Biochemist: What is the target, and what are the two starting chains?

Structural biologist: It is a DUF222 domain-containing protein from Intrasporangiaceae, and "DUF" marks a domain of unknown function. The sequence used may be only one domain of it. The binder is a 79-residue minibinder.
Target sequence: MTNASELLDRAAGHLHAAAHQVEKLGDLRDSLSLRAFAGQIRLNAAGLSGDPQPTDNQQVDWSIPEQLQAALDTLDEIPPLEGPPDLPMWAWHVADLVRSAKDIEAR
Starting binder: SELEKKIAEKIAEIFRVMEELMKELRELHNELKSPEVKSEEEKKKILEERKEVFDEYKDKLRELFDELNELIEELDKEN

The two are predicted to dock like this:
Amino acid sequence: MTNASELLDRAAGHLHAAAHQVEKLGDLRDSLSLRAFAGQIRLNAAGLSGDPQPTDNQQVDWSIPEQLQAALDTLDEIPPLEGPPDLPMWAWHVADLVRSAKDIEAR
Amino acid sequence: SELEKKIAEKIAEIFRVMEELMKELRELHNELKSPEVKSEEEKKKILEERKEVFDEYKDKLRELFDELNELIEELDKEN
């Protein structure tokens, strides 16, 4: 059985992987908006966990929206009574990040 | 640039609003975890209040994030 702390760390790991991918794309394109988007993702990750699970190499094949969706799916596994008080705010924000990432892919 | 300063100020405003919300949600969470809350009906009432508190801030946060995204898009057009 996976506890809420492990799920939060895993979700934050997915967010850090997504932020890393977005930062690489922002550096490649010299895009400040992509770097700022990565910052929004990192803000969310910091709110979920101070010690996120490292997922760098295992998640390299996923697209940015897939990484963000994995984070949202992981947060959705957390029972409401076991999660932190601000979980609804962070889950809402992750859902918005998924939408934004899909908009970026669609151009 | 001036646009970059506006973006930084918007991010700071988002942080302040989120911190206010987190403080209120944390207080309700502490109440929910209190040994004095014993029944499932009492727990459900506190969870409903948490939802109501978040709903009050949701529109403000959406507006702030929309404004931030608009500023970021404007900065990209300058580059």

Biochemist: Where does the binder sit?

Structural biologist: Two binder helices lie across two stretches of the target. One runs from S31 to L43; the other runs from P80 through the loop around P85 and D86 into the helix carrying M89, W92, H93 and D96. Binder helix 1 mostly covers L81, P85, D86 and M89, while helix 2 reaches W92 and, further along, L32, S33 and A36. The structures and the binding effects alike are computed by a structure prediction model, not measured, so whether any of these designs really binds is unknown.

Biochemist: The starting design is the first baseline. Take R50F/R62Y, both on binder helix 2.

Structural biologist: This pair is predicted to be severely damaging. In the baseline, binder R62 packs against target W92 and forms a salt bridge with D96, while R50 only grazes the prolines at 80, 85 and 88. The model finds no placement it trusts for the candidate, so its new contacts can't be read. Tyrosine has no charge to offer D96, which may contribute, but the two substitutions aren't separated. The baseline stays.

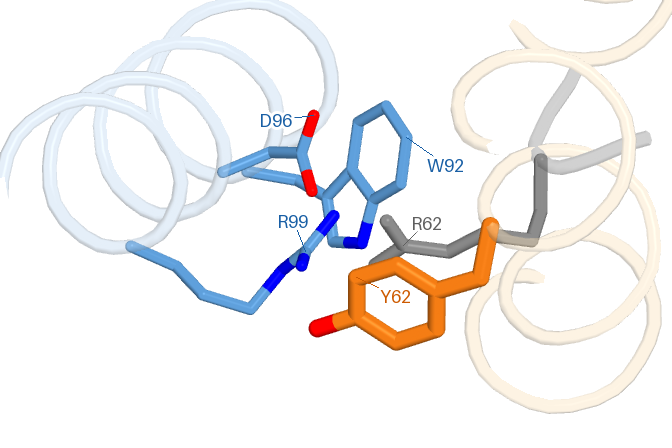
R62Y on the binder, with the old side chain in gray, the new one in orange and target residues W92, D96 and R99 in blue. Here and below, any dashes link polar atoms that lie close in one sampled model; only those that persist from model to model count as bonds in the text.

Biochemist: Next is M22R, on helix 1.

Structural biologist: Computed binding goes up. M22 packs on target M89; R22 keeps that contact and adds packing and a salt bridge with D86. The likely reason is charge, a positive side chain meeting an acidic one. It is a single substitution, so the gain belongs to it, and R22 joins the baseline.

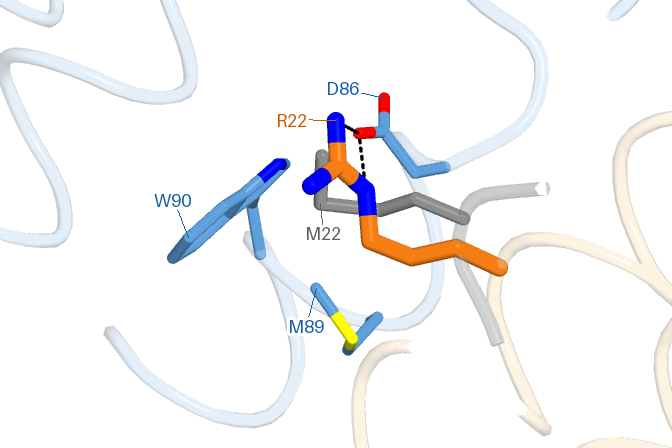
M22R on the binder, beside target residues D86, M89 and W90.

Biochemist: With R22 in place, what about K44Q/D76E on helix 2?

Structural biologist: The pair is predicted to be tolerated, with essentially no change. Residue 44 has no steady target contact either way. D76 hydrogen-bonds to S33 and to the backbone of L32 and S33; E76 instead hydrogen-bonds to S31 and S33. Glutamate keeps the acidic group, which probably explains why the longer side chain is accepted. The baseline is unchanged.

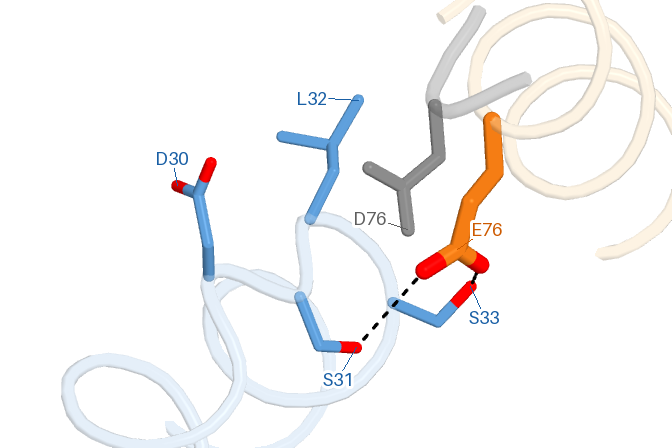
D76E on the binder, near target residues D30, S31, L32 and S33.

Biochemist: And K58H, in the middle of helix 2?

Structural biologist: It is expected to reduce affinity. K58 packs on target W92, and H58 still does, even adding a hydrogen bond to it. The listed contacts therefore don't explain the loss. K58 stays.

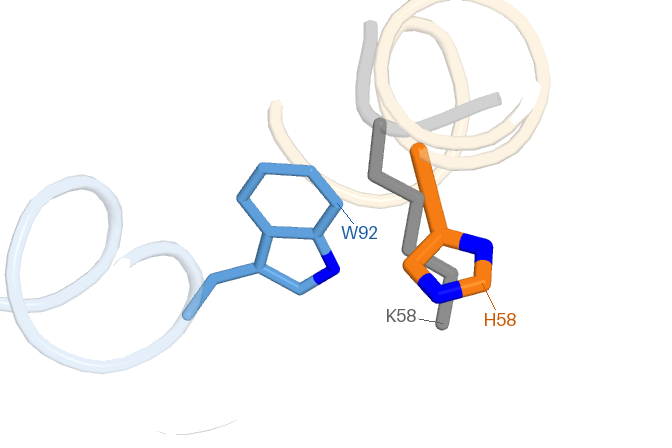
K58H on the binder, against target residue W92.

Biochemist: R50K returns to a position already seen, this time alone.

Structural biologist: Predicted affinity barely moves. R50 packs on target P88, whereas K50 hydrogen-bonds to the backbone of P85. Both side chains are long and positively charged, which plausibly makes them interchangeable here. R50 remains in the baseline.

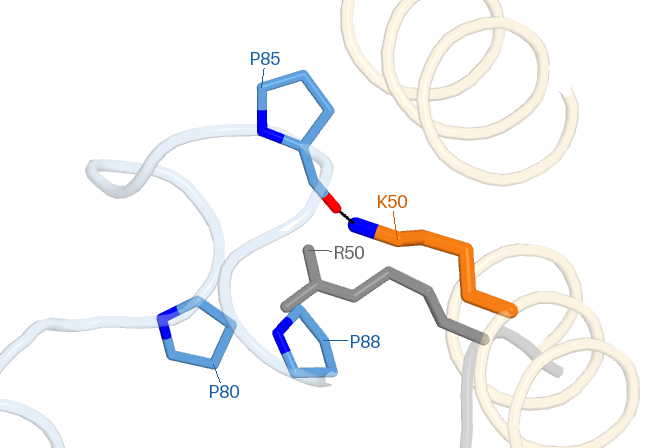
R50K on the binder, near target residues P80, P85 and P88.

Biochemist: Then M18Q/E48N/K60R, one on helix 1 and two on helix 2.

Structural biologist: Computed binding holds level. M18 packs on target M89 and W90; Q18 keeps only M89. Residues 48 and 60 have no steady contact before or after, so it is unsurprising if they matter little. None of the three is carried forward.

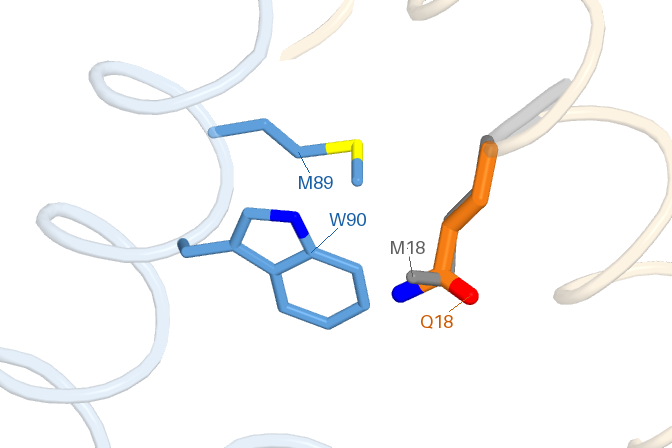
M18Q on the binder, beside target residues M89 and W90.

Biochemist: How about L21E/K33F on helix 1, with R50I on helix 2?

Structural biologist: The combination is expected to hurt badly, and the model loses confidence in where the binder sits. Before the change, L21 packs on target M89, R50 packs on P88, and K33 just brushes L81. Glutamate would put a charge where L21 makes a nonpolar contact, a possible cause, though the three changes can't be told apart. The baseline stands.

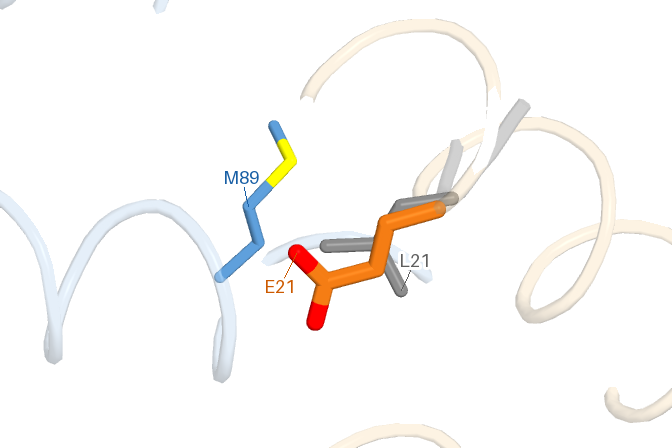
L21E on the binder, with target residue M89.

Biochemist: I72V is a smaller change, near the far end of helix 2.

Structural biologist: It is predicted to be tolerated. I72 packs on target L32 and A36, V72 on S33 and A36. Valine is only slightly smaller and just as nonpolar, which probably accounts for the level result. I72 is kept.

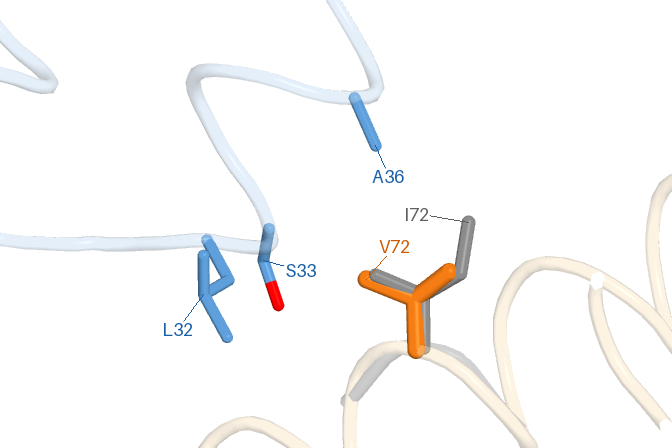
I72V on the binder, near target residues L32, S33 and A36.

Biochemist: Now L32W on helix 1 with L61Q on helix 2.

Structural biologist: Together they are predicted to be advantageous. Binder residue 32 packs on target L81 before and after, and residue 61 on W92 before and after. Elsewhere, binder Y57 gains packing on M89 and W92 and a hydrogen bond to H93, while N69 loses its hydrogen bond to Q40. Tryptophan offers a larger nonpolar surface to L81, which may help, but the pair is not separated here. W32 and Q61 both enter the baseline.

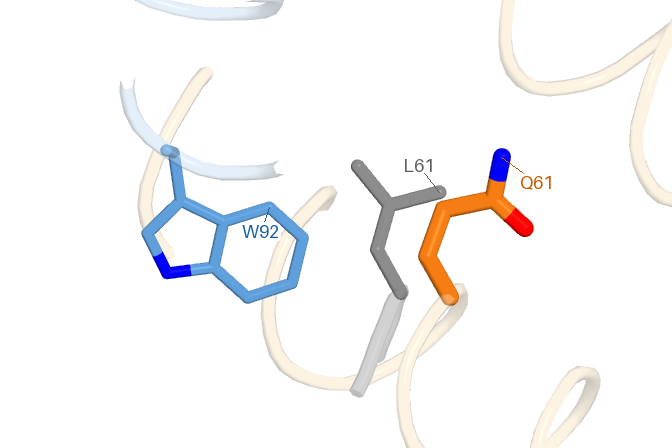
L61Q on the binder, against target residue W92.

Biochemist: M18Q comes back, joined by E19G on helix 1 and F65L on helix 2.

Structural biologist: Predicted affinity is much higher. Q18 keeps target M89 but gives up W90, residue 19 has no steady contact either way, and position 65 shifts from packing on Q40 as phenylalanine to packing on W92 as leucine. That nonpolar contact with W92 may contribute. M18Q made no difference in its earlier company, but the credit still can't be divided. All three substitutions are carried forward.

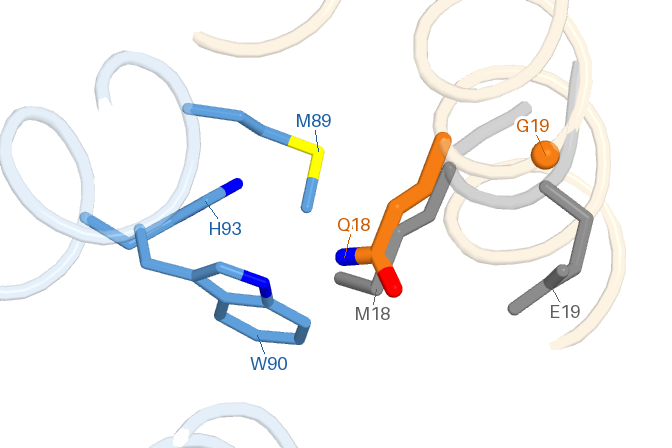
M18Q and E19G on the binder, near target residues M89, W90 and H93.

Biochemist: On that baseline, W32G/K33V on helix 1 and I72V on helix 2?

Structural biologist: This candidate is predicted to be strongly damaging. W32 loses its packing on target L81, and K33 loses its hydrogen bond to the L81 backbone; neither replacement makes a steady contact. V72 still packs on S33 but no longer on A36. Losing both L81 contacts is a reasonable explanation, with the shares unresolved. The baseline stays put.

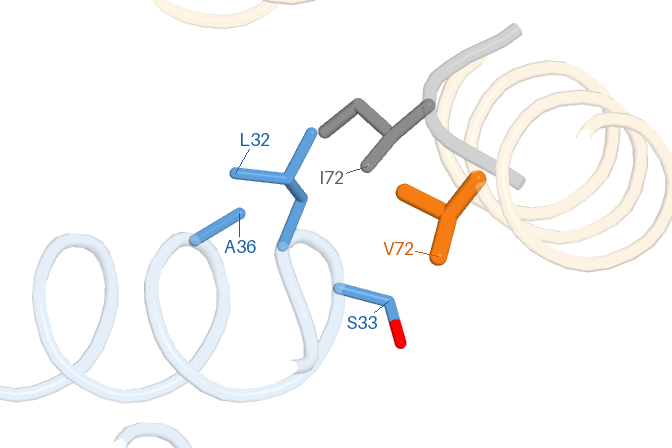
I72V on the binder, with target residues L32, S33 and A36.

Biochemist: L25K on helix 1 with Y57L/L75R on helix 2?

Structural biologist: Computed binding goes down sharply, again without a trustworthy placement. In the baseline, L25 brushes target P85, D86 and M89; Y57 packs on M89 and W92 and hydrogen-bonds to H93; L75 packs on L32. Two of the changes put charge at leucine positions, which may be costly, but no single one can be blamed. Nothing is adopted.

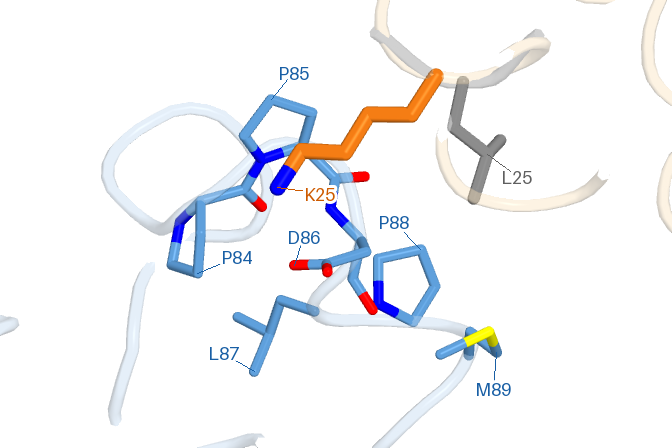
L25K on the binder, laid onto the earlier design's pose, with target residues P84 to M89.

Biochemist: What does Q61L/I72V do, both on helix 2?

Structural biologist: It is expected to hurt. L61 still packs on target W92, and V72 still packs on S33 and A36. The visible loss is at binder Y57, which gives up its contacts with M89, W92 and H93. I72V alone was neutral on an earlier baseline, so suspicion falls on Q61L, without proof. Q61 and I72 stay.

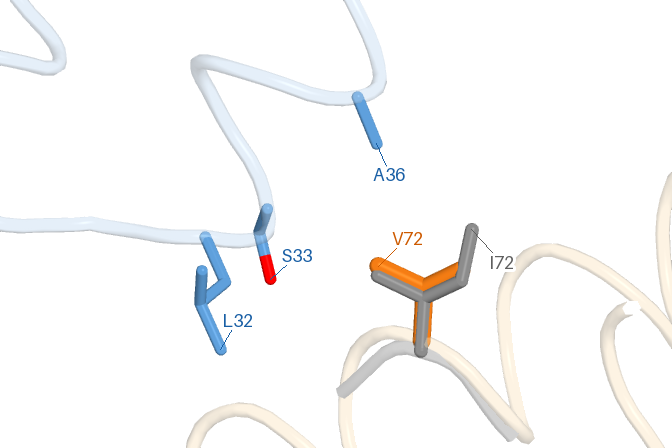
I72V on the binder, beside target residues L32, S33 and A36.

Biochemist: Here is W32G by itself.

Structural biologist: The single substitution is predicted to be severely damaging. W32's packing on target L81 disappears, K33 loses its hydrogen bond to the L81 backbone, and R26 loses its packing on P85. Glycine has no side chain to cover L81, the likeliest reason. W32 remains.

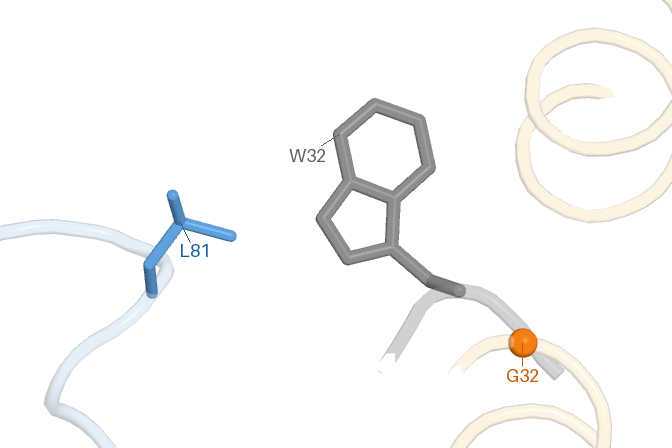
W32G on the binder, against target residue L81.

Biochemist: R26A/N30S on helix 1, plus F54L on helix 2?

Structural biologist: The trio is expected to enhance affinity. Yet A26 only skims target P85, where R26 packed, and L54 keeps P88 but drops M89 and W92. Residue 30 has no steady contact either way, and binder R50 gains packing on L81. On balance the contacts don't explain the improvement, and the three aren't separated. All join the baseline.

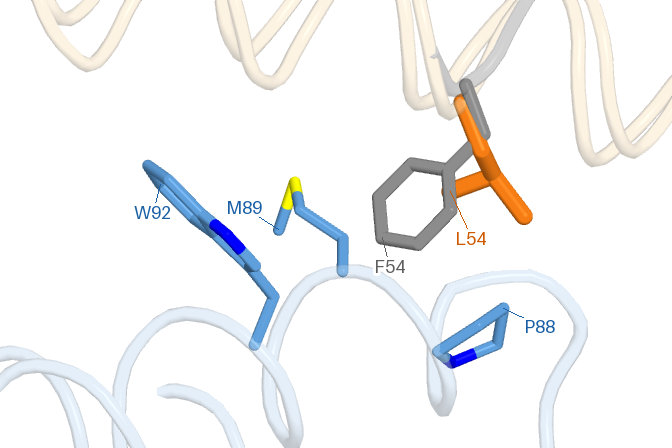
F54L on the binder, near target residues P88, M89 and W92.

Biochemist: Then L47V/L68F/D76E, all on helix 2.

Structural biologist: No real change is predicted. L47 grazes target L81 and V47 lets go, while F68 now touches Q40 lightly. E76 keeps hydrogen bonds to S33 and the L32 backbone and adds one to S31. The retained acidic group probably helps position 76 tolerate the swap. The baseline holds.

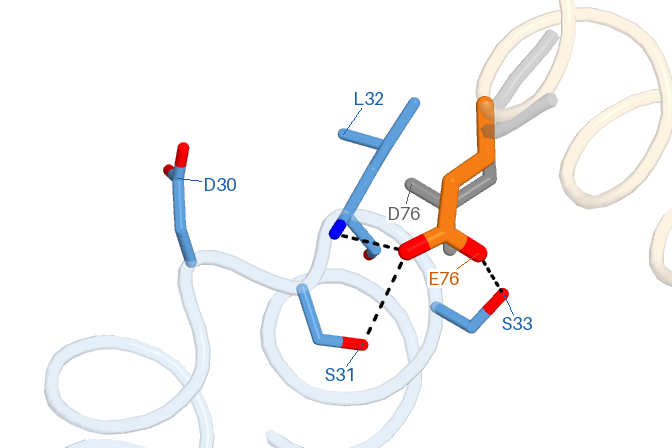
D76E on the binder, with target residues D30, S31, L32 and S33.

Biochemist: K58G revisits the position facing W92.

Structural biologist: It is predicted to be damaging. K58 packs on target W92; G58 hardly reaches it, presumably because it has no side chain. Binder L25 also loses P85. A new salt bridge between binder E73 and target R107 doesn't make up the difference. K58 stays.

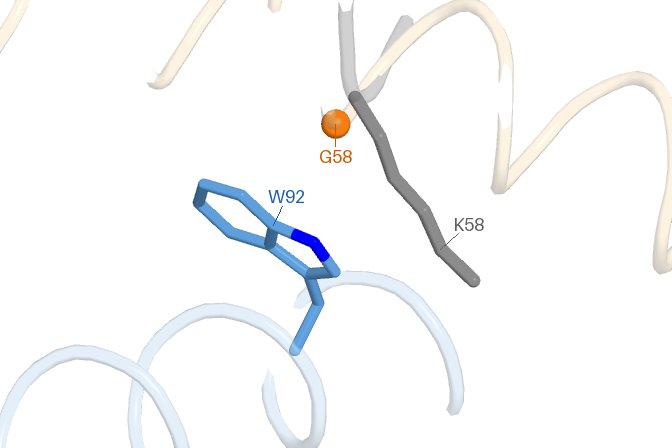
K58G on the binder, against target residue W92.

Biochemist: R50M/L68F, on helix 2?

Structural biologist: Computed binding stays about where it was. R50 packs on target L81, M50 only lightly, and F68 makes a slight contact with Q40. Methionine is also long and flexible, which may be enough at this spot. Neither substitution is kept.

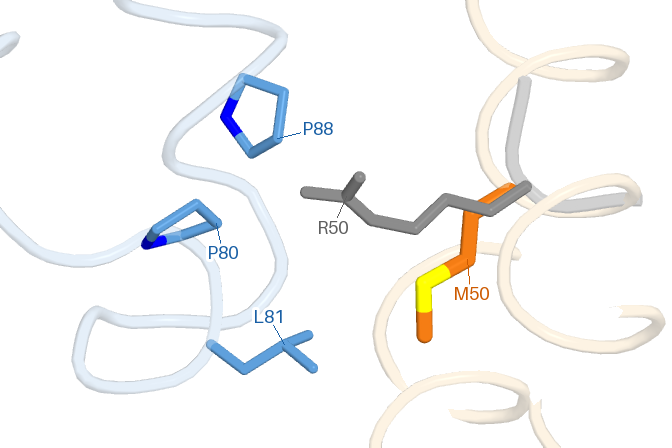
R50M on the binder, near target residues P80, L81 and P88.

Biochemist: And W32G/I72V/D76E?

Structural biologist: Predicted affinity is lower. W32's packing on target L81 is gone again, while V72 packs on L32 and E76 keeps hydrogen bonds to S33 and the L32 backbone. The loss of tryptophan's large side chain is the likeliest cause, since the other two changes were tolerated in earlier candidates. The baseline is unchanged.

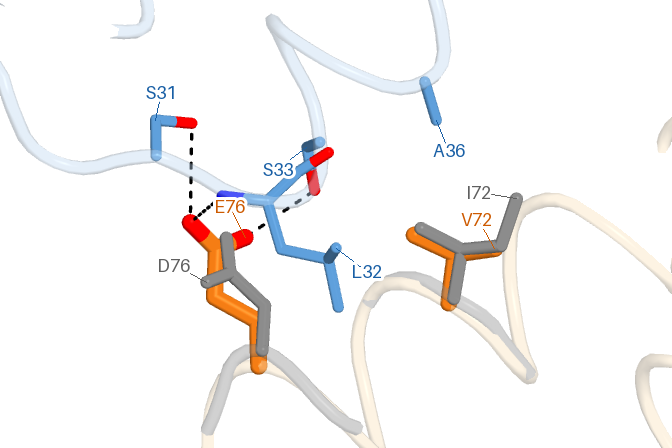
D76E and I72V on the binder, with target residues S31, L32, S33 and A36.

Biochemist: So which design stands at the end?

Structural biologist: The baseline carrying M18Q, E19G, M22R, R26A, N30S, L32W, F54L, L61Q and F65L. Its predicted affinity is much higher than the starting design's, and its modelled interface is confident.
Final binder: SELEKKIAEKIAEIFRVQGELRKELAELHSEWKSPEVKSEEEKKKILEERKEVLDEYKDKQRELLDELNELIEELDKEN

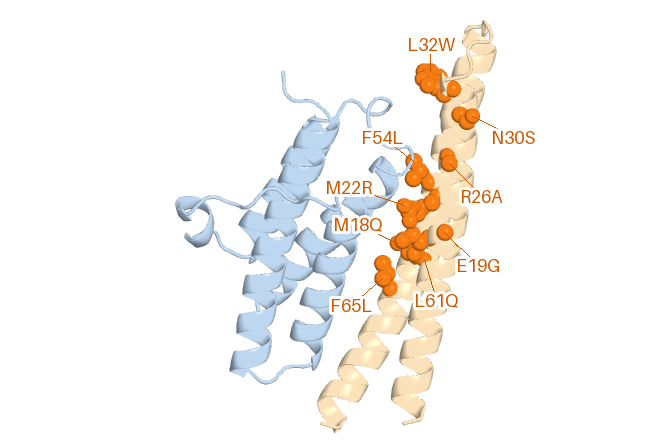
The whole final complex, target in pale blue and binder in pale orange, with side chains that differ from the start shown as orange spheres.

Biochemist: What does this target want from a binder?

Structural biologist: The predictions favor a large aromatic at binder 32 over target L81; glycine there is costly every time it appears. They favor arginine at 22, facing D86, and lysine at 58 against W92, where both histidine and glycine do worse. Glutamine at 61 looks preferable to leucine, though only from paired changes.

Biochemist: And the positions that were never isolated?

Structural biologist: Keeping nonpolar residues at 21, 25 and 75, tyrosine at 57 and arginine at 62 is the cautious choice, because changing them occurred only in combinations that failed badly in the model. Leucine at 54 and 65 came in with favorable groups, so their own shares are unknown.

Biochemist: Where is there freedom?

Structural biologist: Position 72 accepts isoleucine or valine against S33 and A36, and 76 appears to accept either acid near L32 and S33. Position 50 takes arginine or lysine, and apparently methionine. What to avoid, on these predictions, is stripping the side chains that cover L81 and W92, or placing charge at the leucine positions that meet M89, P85 and L32.